Designing a minibinder against a bacterial DUF1871 domain-containing protein

Target sequence: MSSNIDSDFYTLVREALHKKWDPIGVCAYSEEMGEYDGYLPNLCRILKEDGSEDQVFNFLWTAETDSMGLSGDVQATREFSRWLVSLKR

Starting binder: MSEEEILSFILRALVRTKESLKDLRDEYRRRGDRERAAEVEAAIDIIDILIEIVEELLDEVKRAQ

Computed backbone of the complex, before any changes:
Amino acid sequence: MSSNIDSDFYTLVREALHKKWDPIGVCAYSEEMGEYDGYLPNLCRILKEDGSEDQVFNFLWTAETDSMGLSGDVQATREFSRWLVSLKR
Amino acid sequence: MSEEEILSFILRALVRTKESLKDLRDEYRRRGDRERAAEVEAAIDIIDILIEIVEELLDEVKRAQ
Repeated sequence: MSSNIDSDFYTLVREALHKKWDPIGVCAYSEEMGEYDGYLPNLCRILKEDGSEDQVFNFLWTAETDSMGLSGDVQATREFSRWLVSLKR
Repeated sequence: MSEEEILSFILRALVRTKESLKDLRDEYRRRGDRERAAEVEAAIDIIDILIEIVEELLDEVKRAQ
């Protein structure tokens, strides 16, 4: 089971997916943060395993353009990936 | 609801619909039902067009703000 620090990190990433990344735009009309929960286990694993910005970007880009079928925002997803990697401290 | 909120809600519904249709297509493919898989693929193509339209409308609404 995760420690309180690991649980806090998981919660932070979950919130950021909804508030900072949000490629569908659900944050505009919903406070519920669950839309992207399907990506959390793998994303957090990549981050805990010291995944590079490129590994994080590739995961999120596939989620955005393949899983969700969106056109994708390369700059926004790259910037979000960079921000996520900076949180590993 | 604002225009942006309405369009984002529609986009979410389209994304979820596409995911469900892809699962159904894959199930028909596993069963060897080529005709039904092709029918679902055609529905996916329509959903893709709608996603593109809604994404463009969202871009226009955001630029107007």

Every structure and binding outcome here comes from a computational prediction, and none has been measured.

1. The first change is E55→V. In the starting design, our initial baseline, E55 on the binder's second helix rests against target L70 and S71 and hydrogen-bonds to S71, backbone included. The variant is thought to leave the binder less able to bind, so the baseline stays. No reliable bound arrangement emerges. A valine side chain cannot hydrogen-bond, so the likely cost is the polar link to S71.

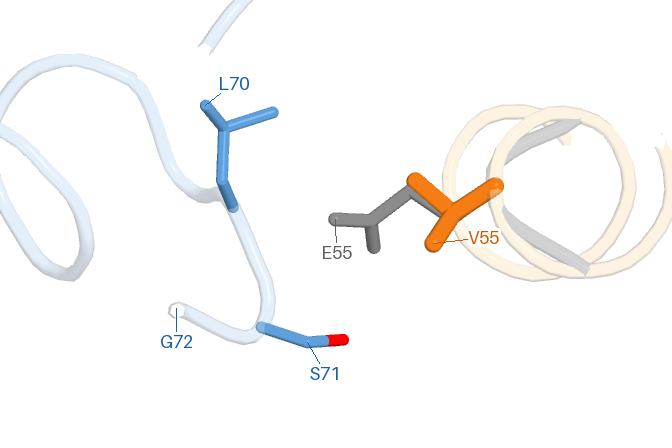
E55→V overlaid on the earlier pose near target L70, S71 and G72, with the old side chain gray, the new one orange and target residues blue. The close-ups each come from a single predicted structure, whose polar contacts are dashed; the discussion ignores those that don't recur across predictions.

2. Next comes E5→R/F9→I, both on the binder's first helix. E5 lies against target A28 and Y29, and F9 also touches Y29. Carrying both changes, the modelled complex appears far less stable than the baseline, and the pair is dropped. The binder's placement becomes uncertain. Reversing a charge or removing an aromatic ring beside Y29 could each be responsible, and this variant cannot separate them.

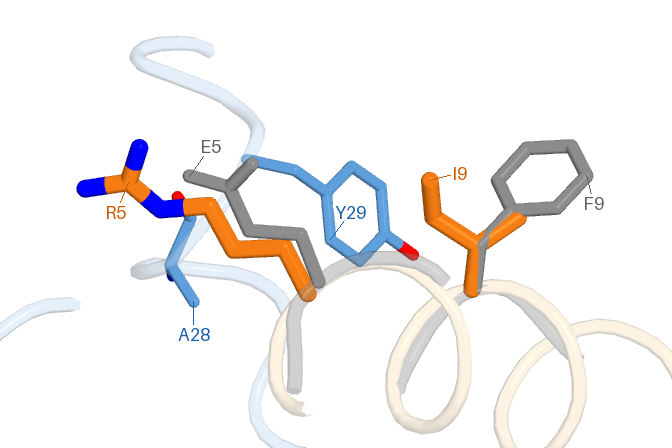
E5→R/F9→I overlaid on the earlier pose beside target A28 and Y29.

3. K18→R alters a first-helix lysine that only grazes target G69. With arginine introduced, predicted affinity rises, and this becomes the baseline. R18 hydrogen-bonds to the backbone of target D66 and S67 and lies against M68 and G69. Arginine reaches farther than lysine and spreads its hydrogen-bond donors across a flat guanidinium group, which probably suits the backbone carbonyls at the end of this target helix.

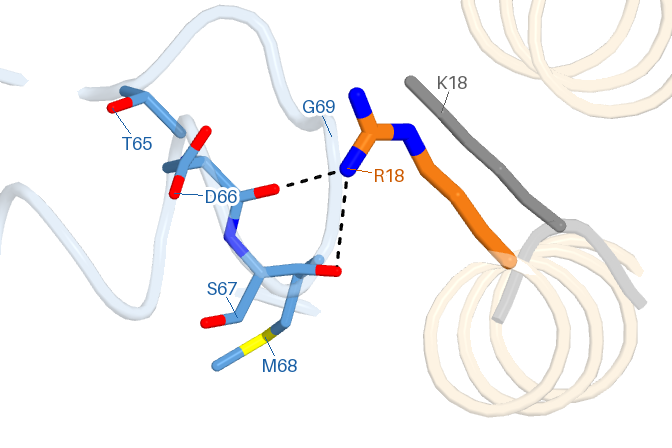
K18→R with target T65, D66, S67, M68 and G69.

4. S8→N/E55→L changes both binder helices. S8 sits against target G25 and Y29, while E55 makes the contacts with L70 and S71. This variant is predicted to bind much worse and is set aside. The model finds no convincing way to dock it. Leucine removes the hydrogen bonds to S71 and asparagine puts a larger polar group near G25, but either could be at fault.

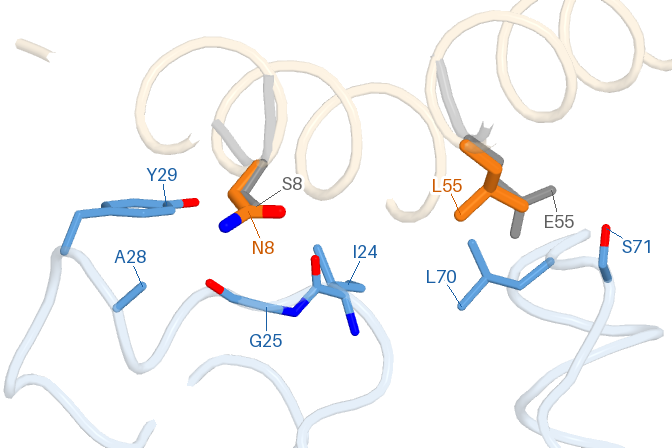
S8→N/E55→L overlaid on the earlier pose among target I24, G25, A28, Y29, L70 and S71.

5. Now E55→L is tried alone, again replacing the glutamate that touches target L70 and bonds to S71. It behaves in the prediction as a severely compromised binder and is not kept. The bound position is again unresolved. E55→L is thus enough to explain the previous result, leaving S8→N unjudged. Since valine and leucine both fare poorly, a hydrophobic neighbor for L70 seems no substitute for hydrogen bonding to S71.

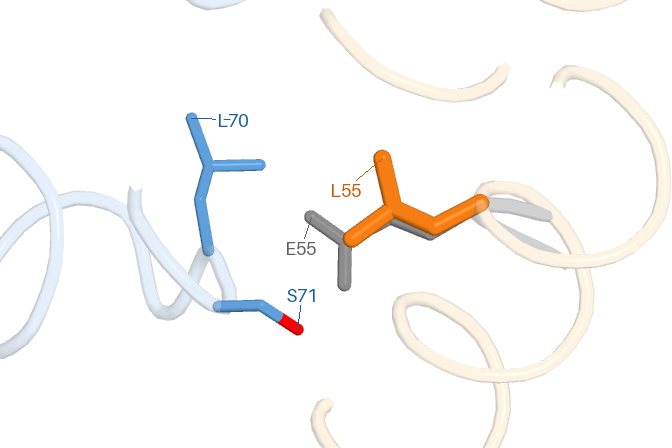
E55→L overlaid on the earlier pose next to target L70 and S71.

6. R12→T/V15→L changes the middle of the first helix. Binder R12 lies against target V26 and E35 and forms a salt bridge with E35, while V15 nestles against target I24, M68 and L70. The variant is expected to leave the binder far less able to bind, so the baseline stands. No trustworthy complex results. Threonine may be too short to reach arginine's partners, or leucine may crowd the hydrophobic patch, or both.

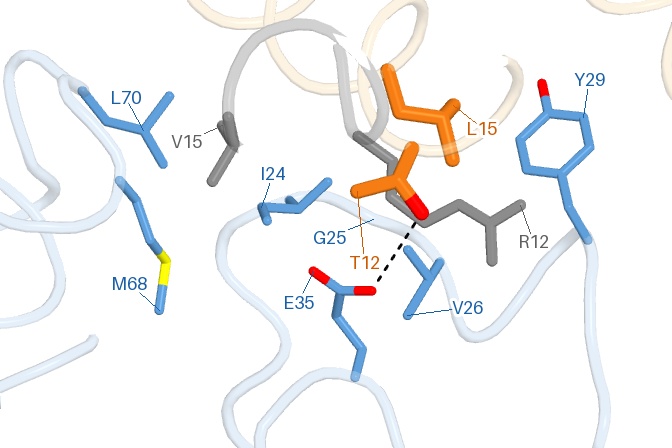
R12→T/V15→L with target I24, G25, V26, Y29, E35, M68 and L70.

7. V15→W puts the largest side chain where the binder's valine meets target I24, M68 and L70. Carrying it, the computed complex appears much less stable than the baseline, and valine stays. The model cannot settle on a binding mode. Tryptophan is hydrophobic like its surroundings, so the problem is probably size: an indole here could hold the whole helix away from the target.

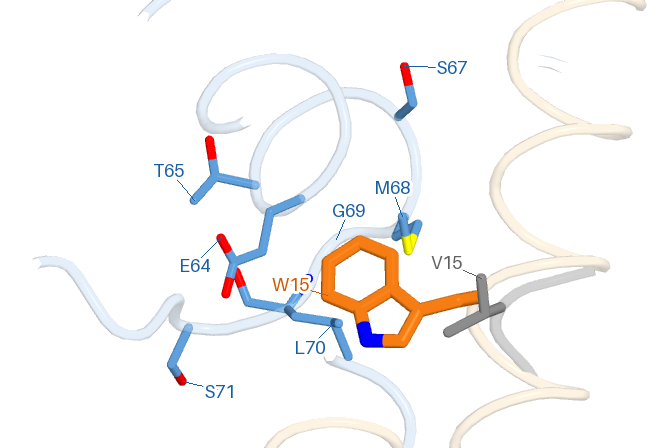
V15→W overlaid on the earlier pose, with target E64, T65 and S67 through S71.

8. R18→S replaces the binder arginine that bonds to the backbone of target D66 and S67 and touches M68 and G69. With serine introduced, predicted affinity falls sharply, so R18 is retained. There is no dependable structure to inspect. Serine can donate a hydrogen bond, but it is presumably much too short to reach that backbone, and it also gives up the positive charge.

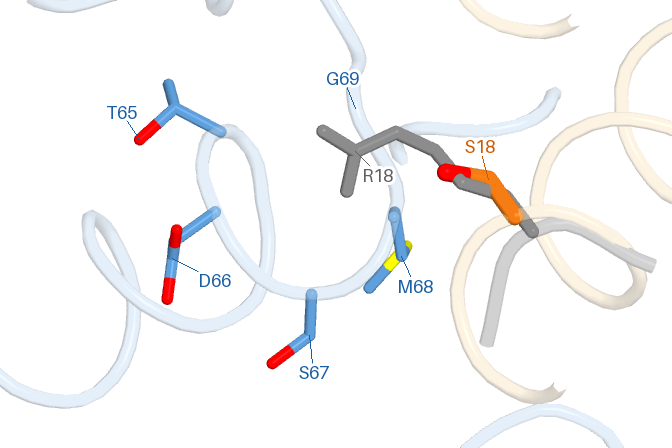
R18→S overlaid on the earlier pose, facing target T65 through G69.

9. In E19→I/R29→E, binder E19 starts with a hydrogen bond to target Y39, while R29 has no consistent contact with the target. The variant is predicted to bind far better, and both changes enter the baseline. I19 only brushes target Y39, S67 and M68, and E29 makes no lasting contact, so the contacts don't explain a gain this large. Removing a charge beside M68 might help, as might altered charge interactions within the binder, but neither change is tested alone.

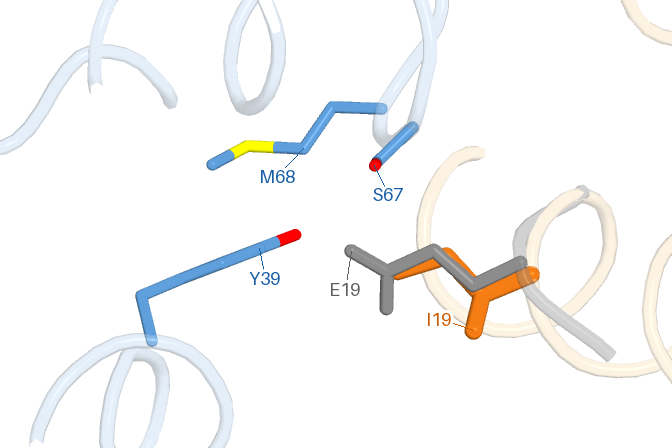
E19→I with target Y39, S67 and M68.

10. R18→M gives a long, uncharged side chain to the binder position that bonds to the backbone of target D66 and S67 and touches M68 and G69. It is modelled as a much weaker binder and is discarded. Its location on the target is left in doubt. Serine is polar but short, and methionine long but nonpolar, so the site seems to need both reach and a positively charged donor. Lysine offers these too, though apparently less effectively than arginine.

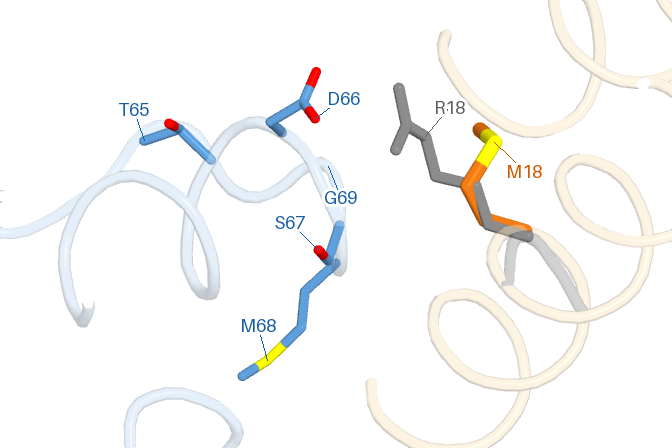
R18→M overlaid on the earlier pose beside target T65 through G69.

11. F9→W/R12→W introduces tryptophans where binder F9 touches target Y29 and binder R12 touches V26 and pairs with E35. The variant is thought to leave the binder less able to bind, and the baseline is unchanged. W9 still meets Y29, and W12 lies against target I24, V26 and E35, hydrogen-bonding to E35. However, the R12 salt bridge is gone and binder S8 loses contact with target G25. The added bulk may shift the helix, though neither ring can be singled out.

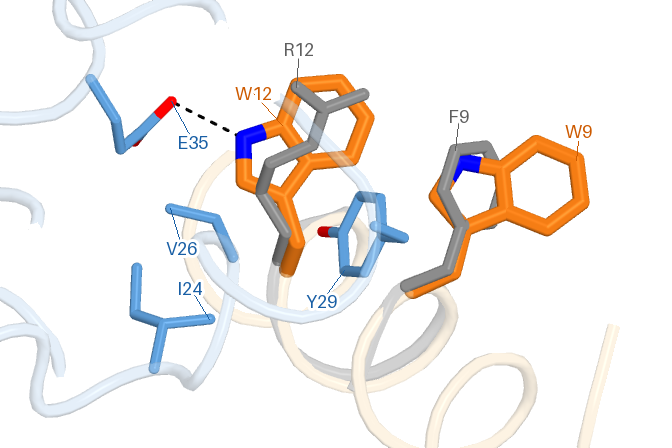
F9→W/R12→W with target I24, V26, Y29 and E35.

12. V54→T changes a second-helix binder residue with no persistent target contact. Carrying it, the predicted complex appears about as stable as the baseline, which keeps its valine. T54 also stays clear of the target. Threonine has nearly the shape of valine, and its hydroxyl seems to matter little here, even though the position is next to binder E55.

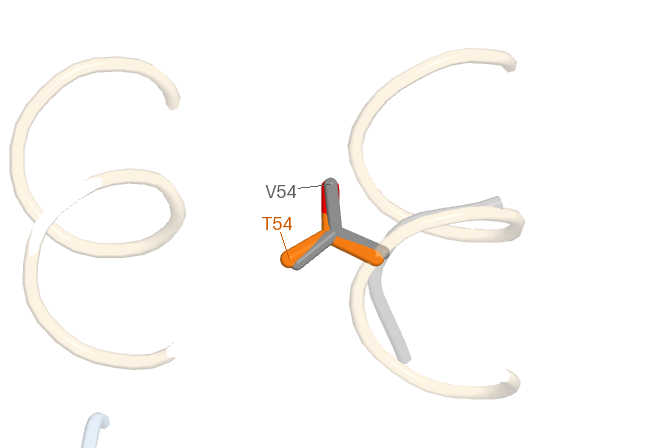
V54→T, with no target residue close enough to be drawn.

13. E5→Q removes the charge from the binder glutamate lying against target A28 and Y29. With glutamine introduced, computed affinity holds roughly steady, and the change is not adopted. Q5 keeps those contacts and adds a hydrogen bond to the A28 backbone. The negative charge therefore looks dispensable, and the extra bond brings no clear benefit, perhaps because water can satisfy the same groups at the interface edge.

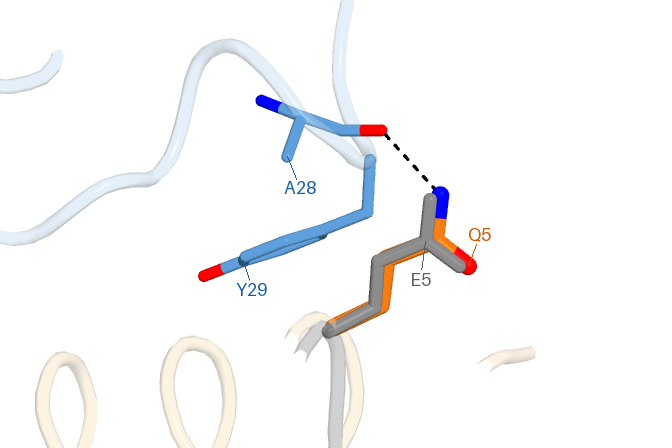
E5→Q beside target A28 and Y29.

14. F9→E/R12→F again replaces the binder phenylalanine on target Y29 and the binder arginine that meets V26 and E35. This variant is predicted to bind much worse and goes no further. E9 hardly reaches Y29, while F12 touches target I24, V26 and E35 without a salt bridge. Elsewhere, binder M1 loses target Y29, S8 loses G25 and L11 loses I24. This suggests that the first helix is poorly seated, with the blame unresolved between the two changes.

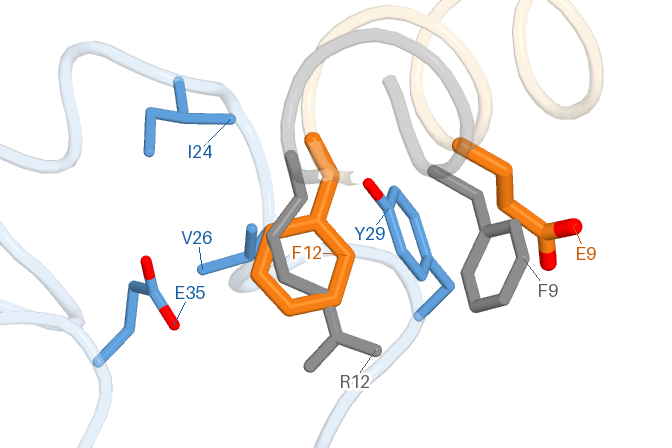
F9→E/R12→F with target I24, V26, Y29 and E35.

15. S8→I swaps the small polar binder residue against target G25 and Y29 for a branched hydrophobic one. It behaves in the model as an improved binder and becomes the baseline. I8 keeps the serine's contacts and also reaches target V26, while binder E4 now touches and hydrogen-bonds to Y29. Binder M1 loses Y29, and R12 loses its salt bridge with target E35. Better hydrophobic packing along this loop probably outweighs those losses, so that salt bridge appears not to be essential.

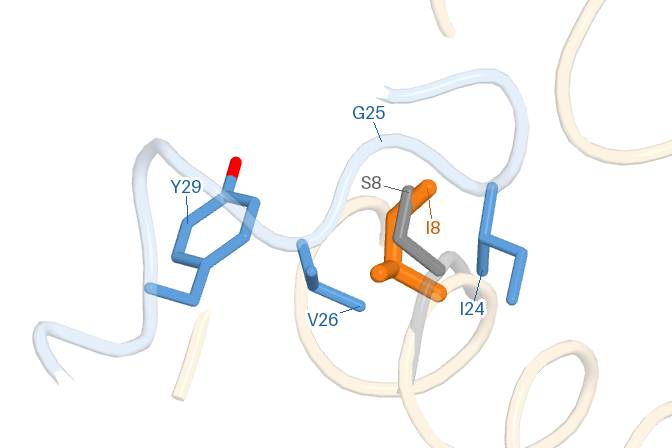
S8→I with target I24, G25, V26 and Y29.

16. I8→V trims a carbon from the binder isoleucine that contacts target G25, V26 and Y29. The variant is expected to leave the binder about as able to bind, so isoleucine stays. V8 gives up G25 but holds V26 and Y29. Both branched residues reach V26 where serine does not, which suggests that covering V26 and Y29 matters more than touching G25.

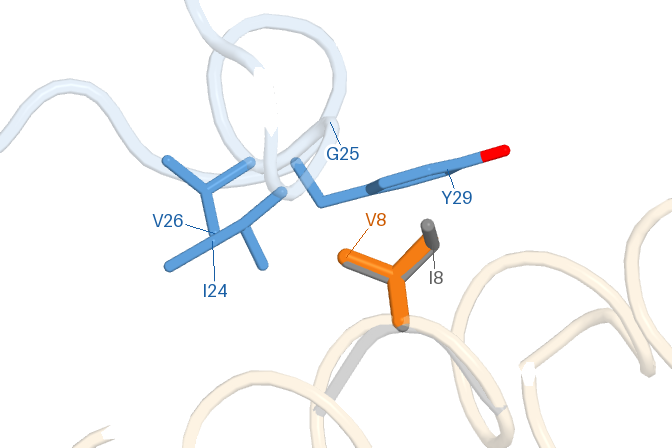
I8→V with target I24, G25, V26 and Y29.

17. K22→R changes a first-helix binder lysine that forms a salt bridge with target D66 and a hydrogen bond to its backbone. Carrying arginine, the modelled complex appears about as stable as the baseline, and lysine is kept. R22 preserves the salt bridge, lies against D66 and S67, and hydrogen-bonds to S67 instead of the D66 backbone. This looks like an even exchange of polar contacts.

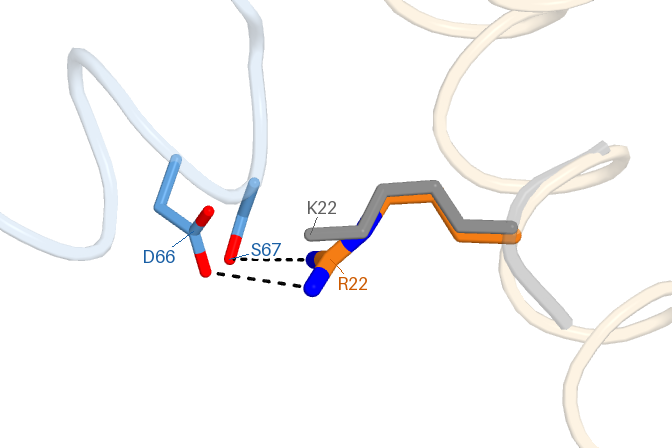
K22→R next to target D66 and S67.

18. K22→M takes the charge off the same binder position, where lysine pairs with target D66. With methionine introduced, predicted affinity is about level, and the baseline remains. M22 simply rests on target S67, with no salt bridge or hydrogen bond. The D66 pairing therefore seems to contribute little, as is common for ion pairs that compete with water. The same substitution is very costly at binder position 18, only a helical turn away.

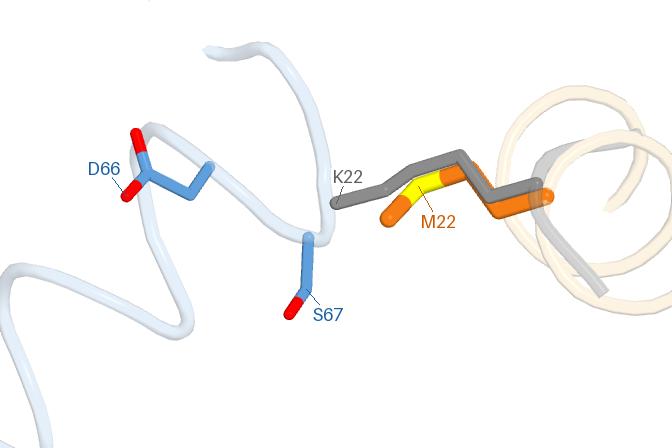
K22→M next to target D66 and S67.

19. R36→A shortens an arginine on the binder's second helix that has no regular contact with the target. The variant is predicted to bind about as well and is not carried forward. A36 makes no sustained contact either. Alanine suits a helix, and this particular positive charge seems unimportant to the interface.

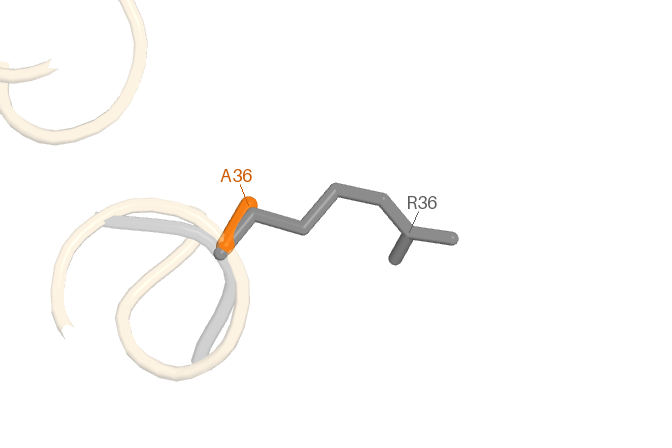
R36→A, with no target residue near enough to be shown.

The best design overall is the one from variant 15, carrying S8→I/K18→R/E19→I/R29→E. It is predicted to bind far better than the start, with a confidently modelled interface.

Final binder: MSEEEILIFILRALVRTRISLKDLRDEYERRGDRERAAEVEAAIDIIDILIEIVEELLDEVKRAQ

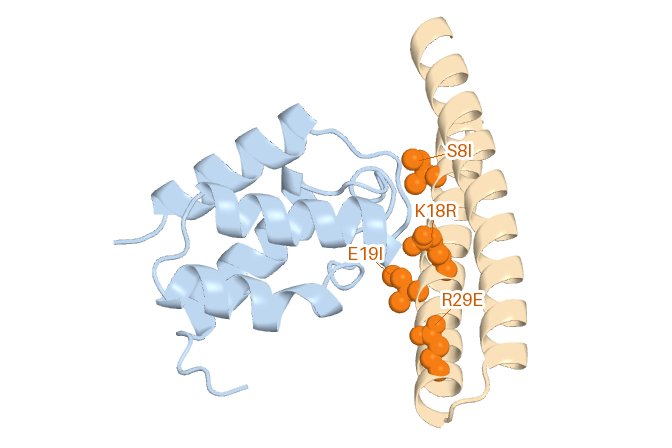
The whole final complex, with the target pale blue, the binder pale orange and side chains that differ from the start shown as orange spheres.

For this target, the predictions favor a hydrophobic helix face supported by polar contacts to the target backbone. Binder position 8 does best with isoleucine or valine against target V26 and Y29, with binder E4, E5 and F9 also gathered around Y29. Binder L11 and V15 cover target I24 and L70, V15 also meets M68, and binder I51 lies against target G69 and L70. Keep position 15 compact and avoid tryptophan there.

The polar side chains most worth keeping are binder R18, bonded to the backbone of target D66 and S67, and binder E55, bonded to target S71. Avoid short or nonpolar residues at 18 and aliphatic ones at 55. Binder R12 lies against target V26 and E35, while R16 forms a salt bridge with E35. F9 and R12 are safest left alone, since every variant changing them is predicted to bind worse, although each includes a second change. Binder I19 and E29 are favored as a pair, for reasons that remain unclear.

There is more freedom at binder positions 5, 22, 36 and 54, where the single changes tried leave predicted binding about the same. Adding a hydrogen bond at 5 or removing the salt bridge at 22 makes little computed difference, so the predictions favor putting design effort into the hydrophobic fit and the contacts made by R18 and E55.